User: The target is the Bacterial toxin 35 domain-containing protein from Staphylococcus aureus.

Target sequence: MQLKHMKKATQTAIKTKSFGKVLPSVANLGVNKRKHILASKHNWNKVTKNNWKDVSKVMSHVMRYGKQSRYKKSAYQKTLVMSGRTVVITYTRKNGNIYISNGWVK

Starting minibinder sequence: SKEVAEIEAKIAEIEYLLNGVKSGKLDPEYTLDKVYWRIMAAQDYLDNKKFTPEEKAYYEQKLQELDEQLKPLYAEQNKRQAAQQQQQ

A model of the two together, with the target as the first chain:
């Protein structure tokens, strides 16, 4: 099962703060969406510093490595365990494009 | 059908890119996000075009297998990037 290898890659990324480049679908989020995602109720401080530079790199990591499943209605989610916590990114897809809706740490 | 020919072509493109990275012919820094995007686009095509339930299940599994091939390649690239940053 590849999950064990992904867990080690995620642990390394956290330890070294080397998450790779921010994906366009995350980088292009507007100010209001960024504020919503960064709200303290979303618990980003459990896995990284709660600022957009750091959170956007974590979000991109979760989009690259996370497990895709259906979310409510026509939305999708990607989930990944980081630092013992599950990170969730929700999004929709249209015409091959990804539209991030939200993100949080369980 | 036209849809089957198109999804097969999309899968062949993804396989080409993955094989190029695995063989060292393509640079993972510039290629892996293309694979990521192309898998998502192929999944979107599969969801939005007319396929039989059997075809959809078959191609969903093929795309999932390609996504599973992508993740170890990302992990190796992330390890290289982490080592490079520590040296700088």
């Amino acid at each position: 099962m590849q999950l064990k290898h992904m867990k080690k890659a995620t642990q390394t990324a956290i330890k070294t703060k080397s998450f790779g480049k921010v994906l366009p679908s995350v980088a292009n989020l507007g100010v209001n969406k960024r504020k919503h995602i960064l709200a303290s109720k979303h618990n980003w401080n459990k896995v990284t510093k709660n600022n957009w530079k750091d959170v956007s790199k974590v979000m991109s990591h979760v989009m690259r490595y996370g497990k895709q499943s259906r979310y409510k209605k026509s939305a999708y989610q990607k989930t990944l365990v980081m630092s013992g916590r599950t990170v969730v990114i929700t999004y929709t897809r249209k015409n091959g494009n990804i539209y991030i809706s939200n993100g949080w740490v369980k | 059908s036209k849809e089957v020919a198109e999804i097969e072509a999309k899968i062949a493109e993804i396989e080409y890119l993955l094989n190029g990275v695995k063989s060292g012919k393509l640079d993972p820094e510039y290629t892996l996000d293309k694979v990521y995007w192309r898998i998502m686009a192929a999944q979107d095509y599969l969801d939005n075009k007319k396929f039989t339930p059997e075809e959809k299940a078959y191609y969903e599994q093929k795309l999932q297998e390609l996504d599973e091939q992508l993740k170890p390649l990302y992990a190796e690239q992330n390890k290289r990037q982490a080592a490079q940053q520590q040296q700088q």

All structures and binding outcomes here come from computed models of the complex, not from measurements.

The binder's Gln43, in helix 2, hydrogen-bonds to target Gln68 and Arg93. Does Gln43Asn weaken its hold on the target?

Model: Yes, the predicted hold is weaker, so the starting design remains the baseline. Asn43 loses those bonds and only grazes target Arg93. Asparagine has the same amide on a shorter side chain, which probably cannot reach far enough.

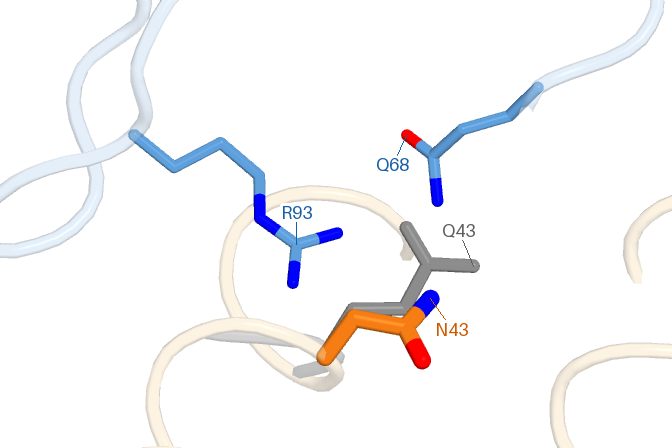
Gln43Asn beside target Gln68 and Arg93, with the old side chain gray, the new one orange and target residues blue. The close-ups each come from a single predicted structure, whose polar contacts are dashed; the text goes by what most predictions agree on, which may be fewer bonds.

User: Binder Lys71, in helix 3, rests against target Met6 and Tyr65 and hydrogen-bonds to the Gly66 backbone. Should the Lys71Glu mutant bind worse than the baseline?

Model: Yes, it is predicted to bind far worse, and no reliable binding arrangement emerges. Glutamate reverses the charge, shortens the side chain and cannot donate a hydrogen bond, any of which could matter.

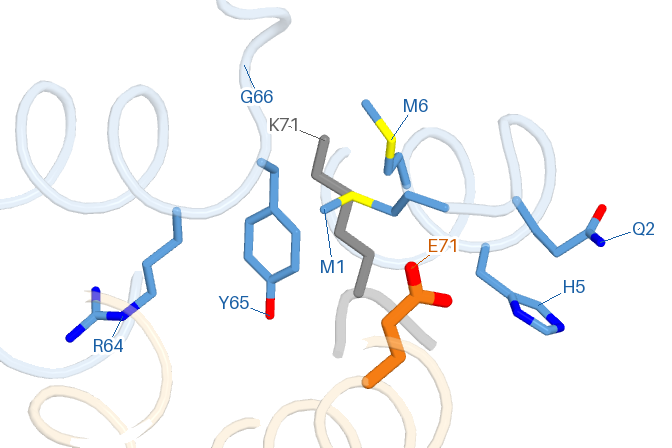
Lys71Glu with target Met6, Tyr65 and Gly66.

User: Binder Tyr36 lies against target Leu23, Met63 and Ile98, while binder Lys56 sits near the like-charged target Arg70. Evaluate Tyr36Phe + Lys56Gln against the baseline.

Model: It is expected to underperform by a wide margin. The binder cannot be placed with confidence, so contacts offer no explanation, and neither mutation can be blamed individually.

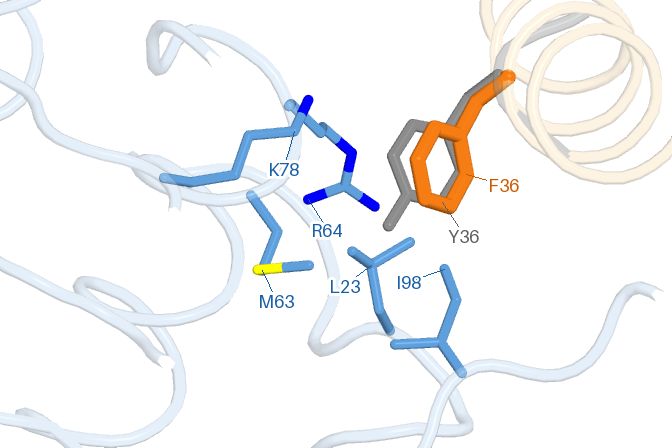
Tyr36Phe, overlaid on the earlier design's pose, with target Leu23, Met63 and Ile98.

User: Binder Gln86, near the end of helix 3, only brushes target Thr16. Is Gln86Thr expected to keep, gain or lose binding?

Model: It is expected to keep it, and the baseline stays. Thr86 makes no lasting contact, suggesting that this position contributes little. Binder Asp44 loses its bond to the target's Asn95 backbone and its packing against Gly96, at no apparent cost.

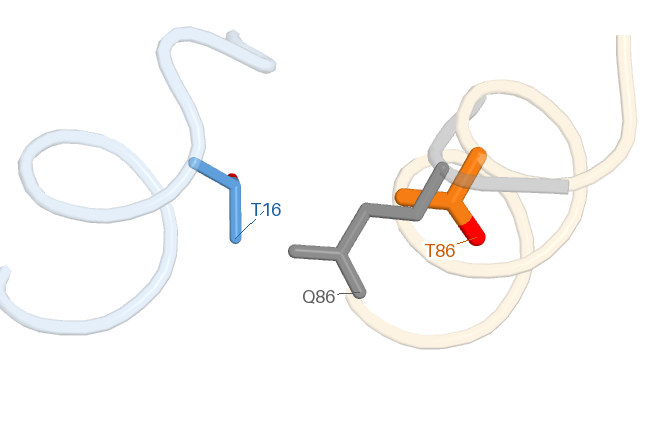
Gln86Thr with target Thr16.

User: Returning to binder Gln43 and its bonds to target Gln68 and Arg93, should Gln43His be avoided?

Model: Yes, predicted binding drops. His43 hardly reaches either partner, and binder Asp44 no longer rests against target Gly96. Histidine and asparagine can both form hydrogen bonds, so glutamine's advantage probably lies in its reach and geometry.

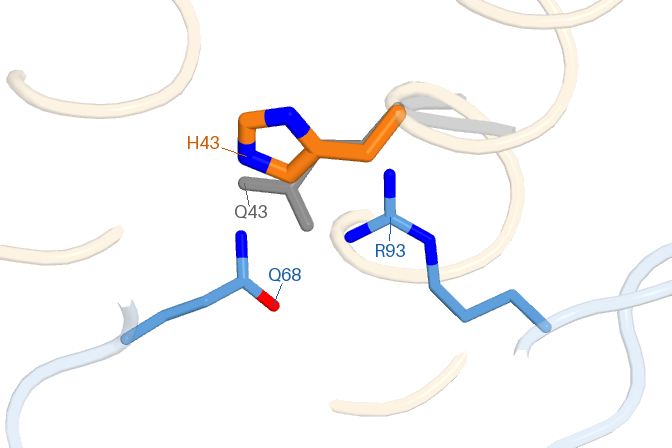
Gln43His with target Gln68 and Arg93.

User: Binder Glu68, in helix 3, hydrogen-bonds through its backbone to target Gln2. Tell me whether Glu68Tyr leaves binding better or worse.

Model: Neither; modelled binding is about equal, and the mutation is not kept. Tyr68 has no stable partner. Binder Met40 gains packing against target Lys78, while binder Lys71 comes near that same positive residue and loses its bond to target Gly66. These changes may roughly cancel.

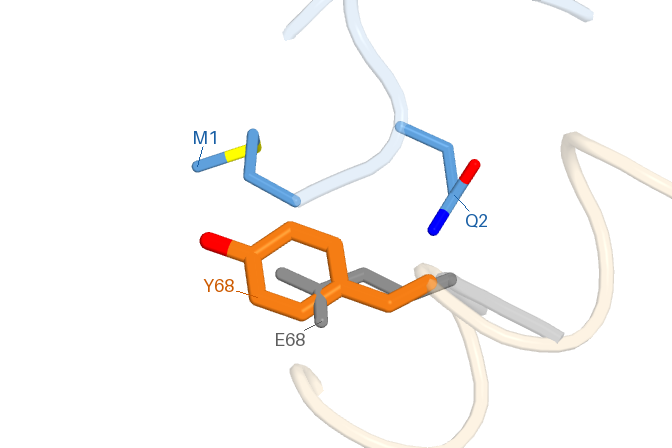
Glu68Tyr with target Met1 and Gln2.

User: Binder Met40, in helix 2, nestles against target Tyr91 and Ile98. Does Met40Trp loosen the binder's hold?

Model: Yes, the predicted hold is much weaker, with no dependable placement on the target. A rigid, bulky indole probably does not fit where flexible methionine does.

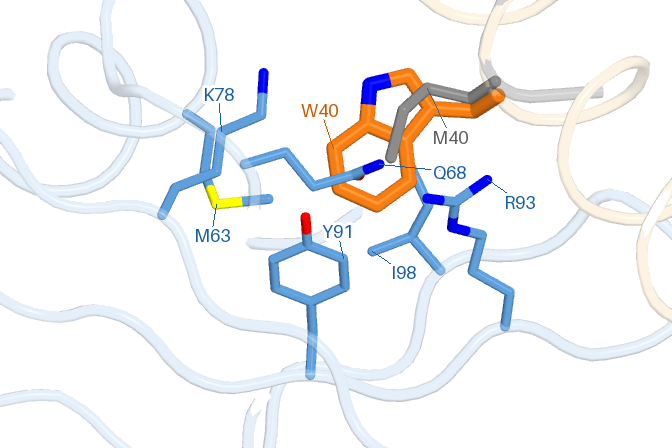
Met40Trp with target Tyr91, Arg93 and Ile98.

User: Binder Ala41 and Gln86 lightly touch target Gly96 and Thr16, respectively. For deciding what to keep, should Ala41Gly + Gln86Tyr bind worse than the baseline?

Model: Yes, it is computed to bind worse. Neither new residue holds a steady contact. Glycine may destabilize helix 2 by making its backbone more flexible, but its effect cannot be separated from that of Tyr86.

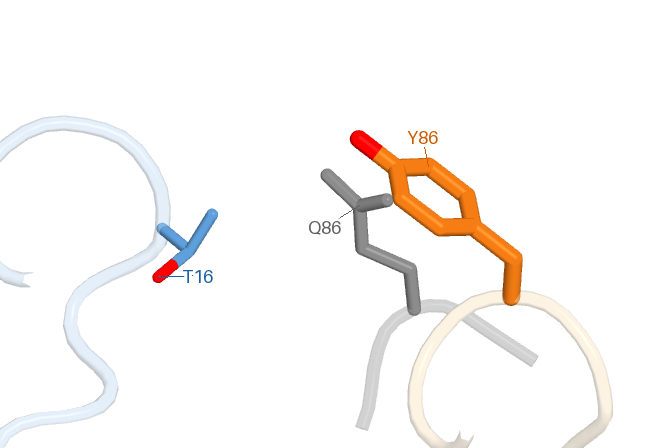
Gln86Tyr with target Thr16.

User: Binder Trp37, in helix 2, hydrogen-bonds to the target's Gly96 backbone, and binder Gln77, in helix 3, has no regular target contact. How does Trp37Tyr + Gln77Leu compare with the baseline?

Model: It is predicted to outperform it, and both mutations enter the new baseline. Tyr37 lies against target Leu23, Pro24, Ser25 and Ile98, and hydrogen-bonds to Ser25's backbone and side chain. Binder Asp33 and Ala41 gain packing against target Leu23 and Gly96, respectively, though binder Lys71 loses its bond to target Gly66. Leu77 still does not engage the target, so Tyr37 is the likelier cause, but no mutant isolates it.

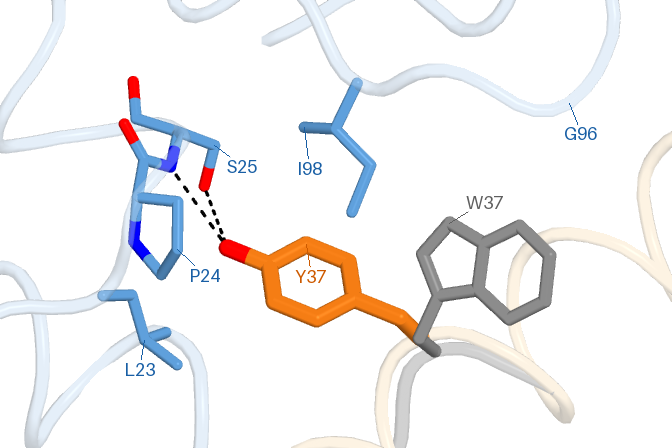
Trp37Tyr with target Leu23, Pro24, Ser25, Gly96 and Ile98.

User: Binder Tyr36 now sits against target Leu23, Met63, Arg64 and Ile98, while binder Asn78 skims target residues including Ala9, His61 and Tyr65. Would Tyr36Ile + Asn78Leu keep, gain or lose binding?

Model: It is expected to lose a great deal, and no convincing complex forms in the model. Branched isoleucine may be a poor substitute for a flat ring, or leucine may not suit the partly polar surroundings of position 78. Either could be responsible.

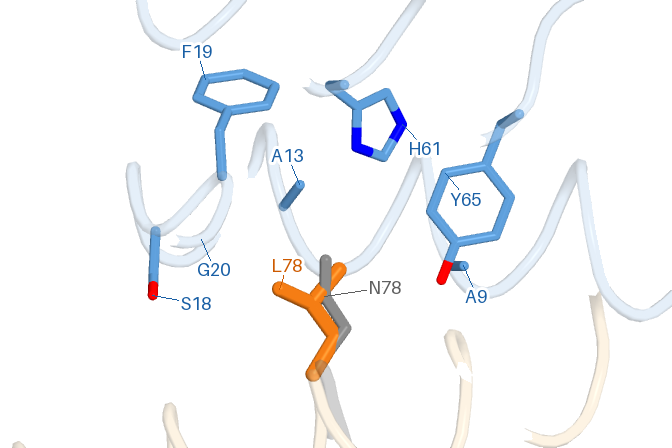
Asn78Leu with target Ala9, Ser18, His61 and Tyr65.

User: Binder Tyr74, in helix 3, leans on target Arg64 and Tyr65, and its backbone hydrogen-bonds to the latter. Should Tyr74Trp be avoided?

Model: Not necessarily; it is predicted to be neutral, and the baseline keeps Tyr74. Trp74 preserves the packing without the backbone bond. Binder Tyr36 trades contact with target Arg64 for a bond to the target's Met63 backbone. There appears to be room for a larger ring at 74.

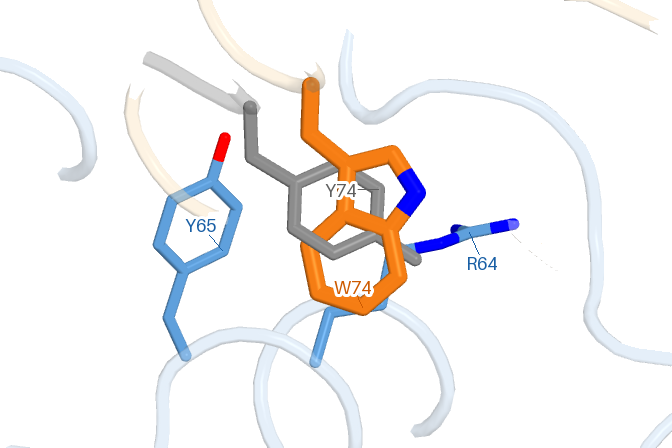
Tyr74Trp with target Arg64 and Tyr65.

User: At that same contact with target Arg64 and Tyr65, does Tyr74Phe leave binding better or worse?

Model: Far worse, according to the prediction. Phe74 retains both the packing and the backbone bond, so the contacts do not explain the loss. Tyrosine and tryptophan each have a polar group that phenylalanine lacks, which might matter beside a charged arginine.

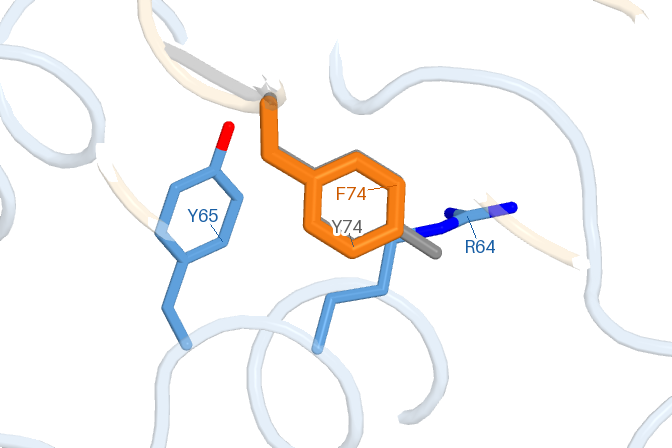
Tyr74Phe with target Arg64 and Tyr65.

User: Binder Tyr36 still contacts target Leu23, Met63, Arg64 and Ile98. Does Tyr36Phe alone reduce the hold?

Model: No, the predicted hold becomes much firmer, and this mutant is the new baseline. Phe36 keeps the same neighbors, and binder Lys71 regains its bond to the target's Gly66 backbone. This largely hydrophobic patch probably prefers a ring without a hydroxyl, which is costly to take out of water. The earlier loss with Tyr36Phe + Lys56Gln may reflect Lys56Gln, or the absence of Tyr37 and Leu77 from that binder.

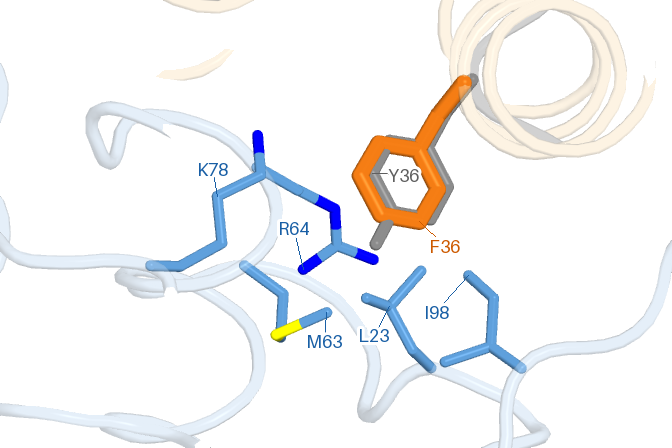
Tyr36Phe with target Leu23, Met63, Arg64 and Ile98.

User: Binder Glu29, in helix 2, makes only glancing contact with target Lys21. Should the Glu29Met mutant bind worse than the baseline?

Model: No, it is expected to bind about the same, so Glu29 stays. Methionine touches target Lys21 just as faintly, suggesting that the negative charge adds little here.

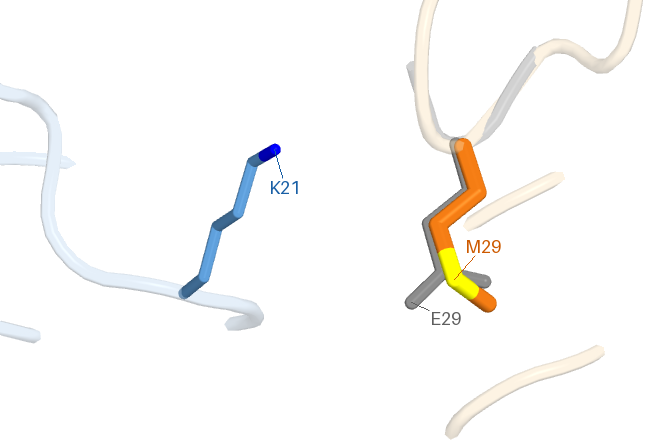
Glu29Met with target Lys21.

User: Binder Met40 contacts target Tyr91 and Ile98, and binder Tyr74 contacts target Arg64 and Tyr65. Evaluate Met40Phe + Tyr74Phe.

Model: It is predicted to fall far below the baseline. Phe40 adds target Lys78 and Arg93 to its neighbors and Phe74 keeps the old contacts, but binder Asp44 loses its bond to the target's Asn95 backbone. Tyr74Phe alone is very costly on the previous baseline and could account for this, leaving the effect of Met40Phe uncertain.

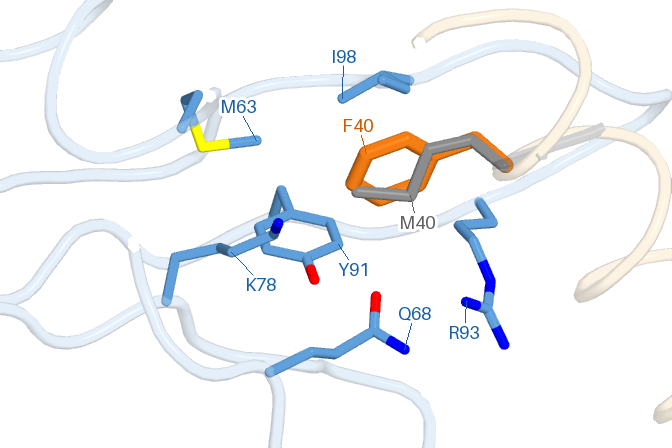
Met40Phe with target Lys78, Tyr91, Arg93 and Ile98.

User: In the current baseline, binder Asn78 hydrogen-bonds to the target's Ala9 backbone. Is Asn78His likely to keep, gain or lose binding?

Model: It is predicted to gain binding and joins the baseline. His78 gives up the Ala9 bond to rest against target Tyr65 and hydrogen-bond to it, while binder Gln85 gains a bond to target Ser18. The imidazole probably helps by offering both a flat surface and polar nitrogens.

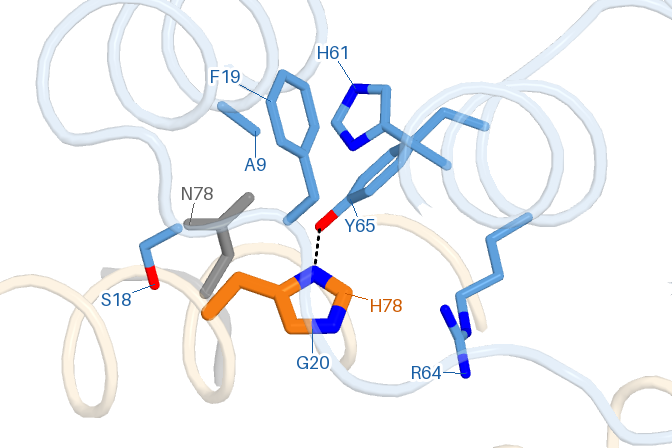
Asn78His with target Ala9, Ser18 and Tyr65.

User: Binder Met40 still lies against target Tyr91 and Ile98. Should Met40Trp be avoided on this baseline?

Model: Yes, computed binding drops sharply. Trp40 contacts target Arg93 and Ile98 but loses Tyr91. Nearby, binder Ala41 loses its packing against target Gly96, binder Gln43 its bond to target Gln68, and binder Asp44 its packing against target Arg93. The large ring probably displaces its neighbors, which fits its poor showing on both baselines.

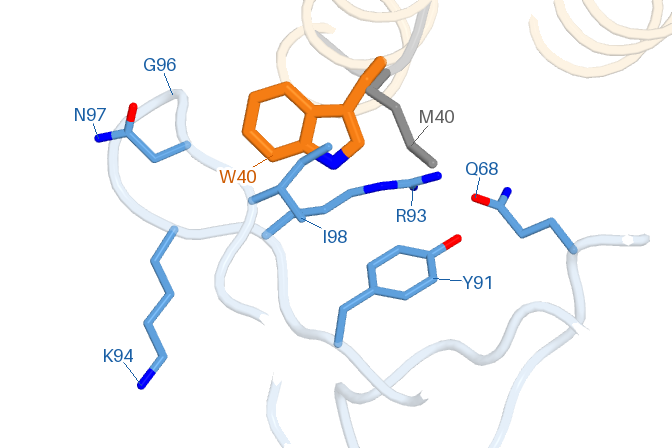
Met40Trp with target Gln68, Tyr91, Arg93, Gly96 and Ile98.

User: Which design is best overall, and what does this target want from a binder?

Model: The best carries Tyr36Phe + Trp37Tyr + Gln77Leu + Asn78His. It is predicted to bind far better than the start, with a confidently modelled interface.

Final sequence: SKEVAEIEAKIAEIEYLLNGVKSGKLDPEYTLDKVFYRIMAAQDYLDNKKFTPEEKAYYEQKLQELDEQLKPLYAELHKRQAAQQQQQ

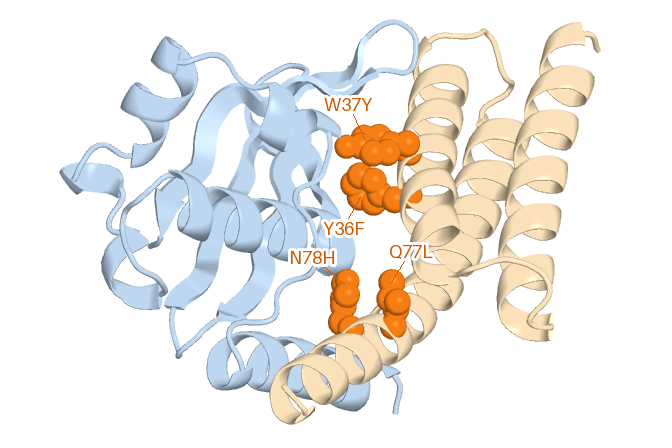
The final complex, with the target pale blue, the binder pale orange and side chains that differ from the start as orange spheres.

On binder helix 2, the predictions favor a hydrophobic cluster around target Leu23 and Ile98: phenylalanine at 36, alongside a tyrosine at 37 that bonds to target Ser25, and flexible methionine at 40. Position 43 does best with glutamine, which reaches target Gln68 and Arg93. Acidic binder residues flank the cluster, though no mutant tests them. Asp33 forms salt bridges with target Lys21 and Arg64, Asp44 bonds to the target backbone at Asn95 and Gly96, and Asp47 engages target Tyr76 and Arg93.

On helix 3, the predictions favor surrounding target Tyr65 with side chains that combine packing surface and polarity: lysine at 71, tyrosine or tryptophan at 74, and histidine at 78. Binder positions 29, 68 and 86 tolerate the single mutations tried.

They disfavor tryptophan at 40, asparagine or histidine at 43, glutamate at 71 and phenylalanine at 74. Lys56Gln, Ala41Gly, Gln86Tyr, Tyr36Ile, Asn78Leu and Met40Phe appear only in pairs predicted to bind worse, so they warrant caution, although their individual effects are unknown.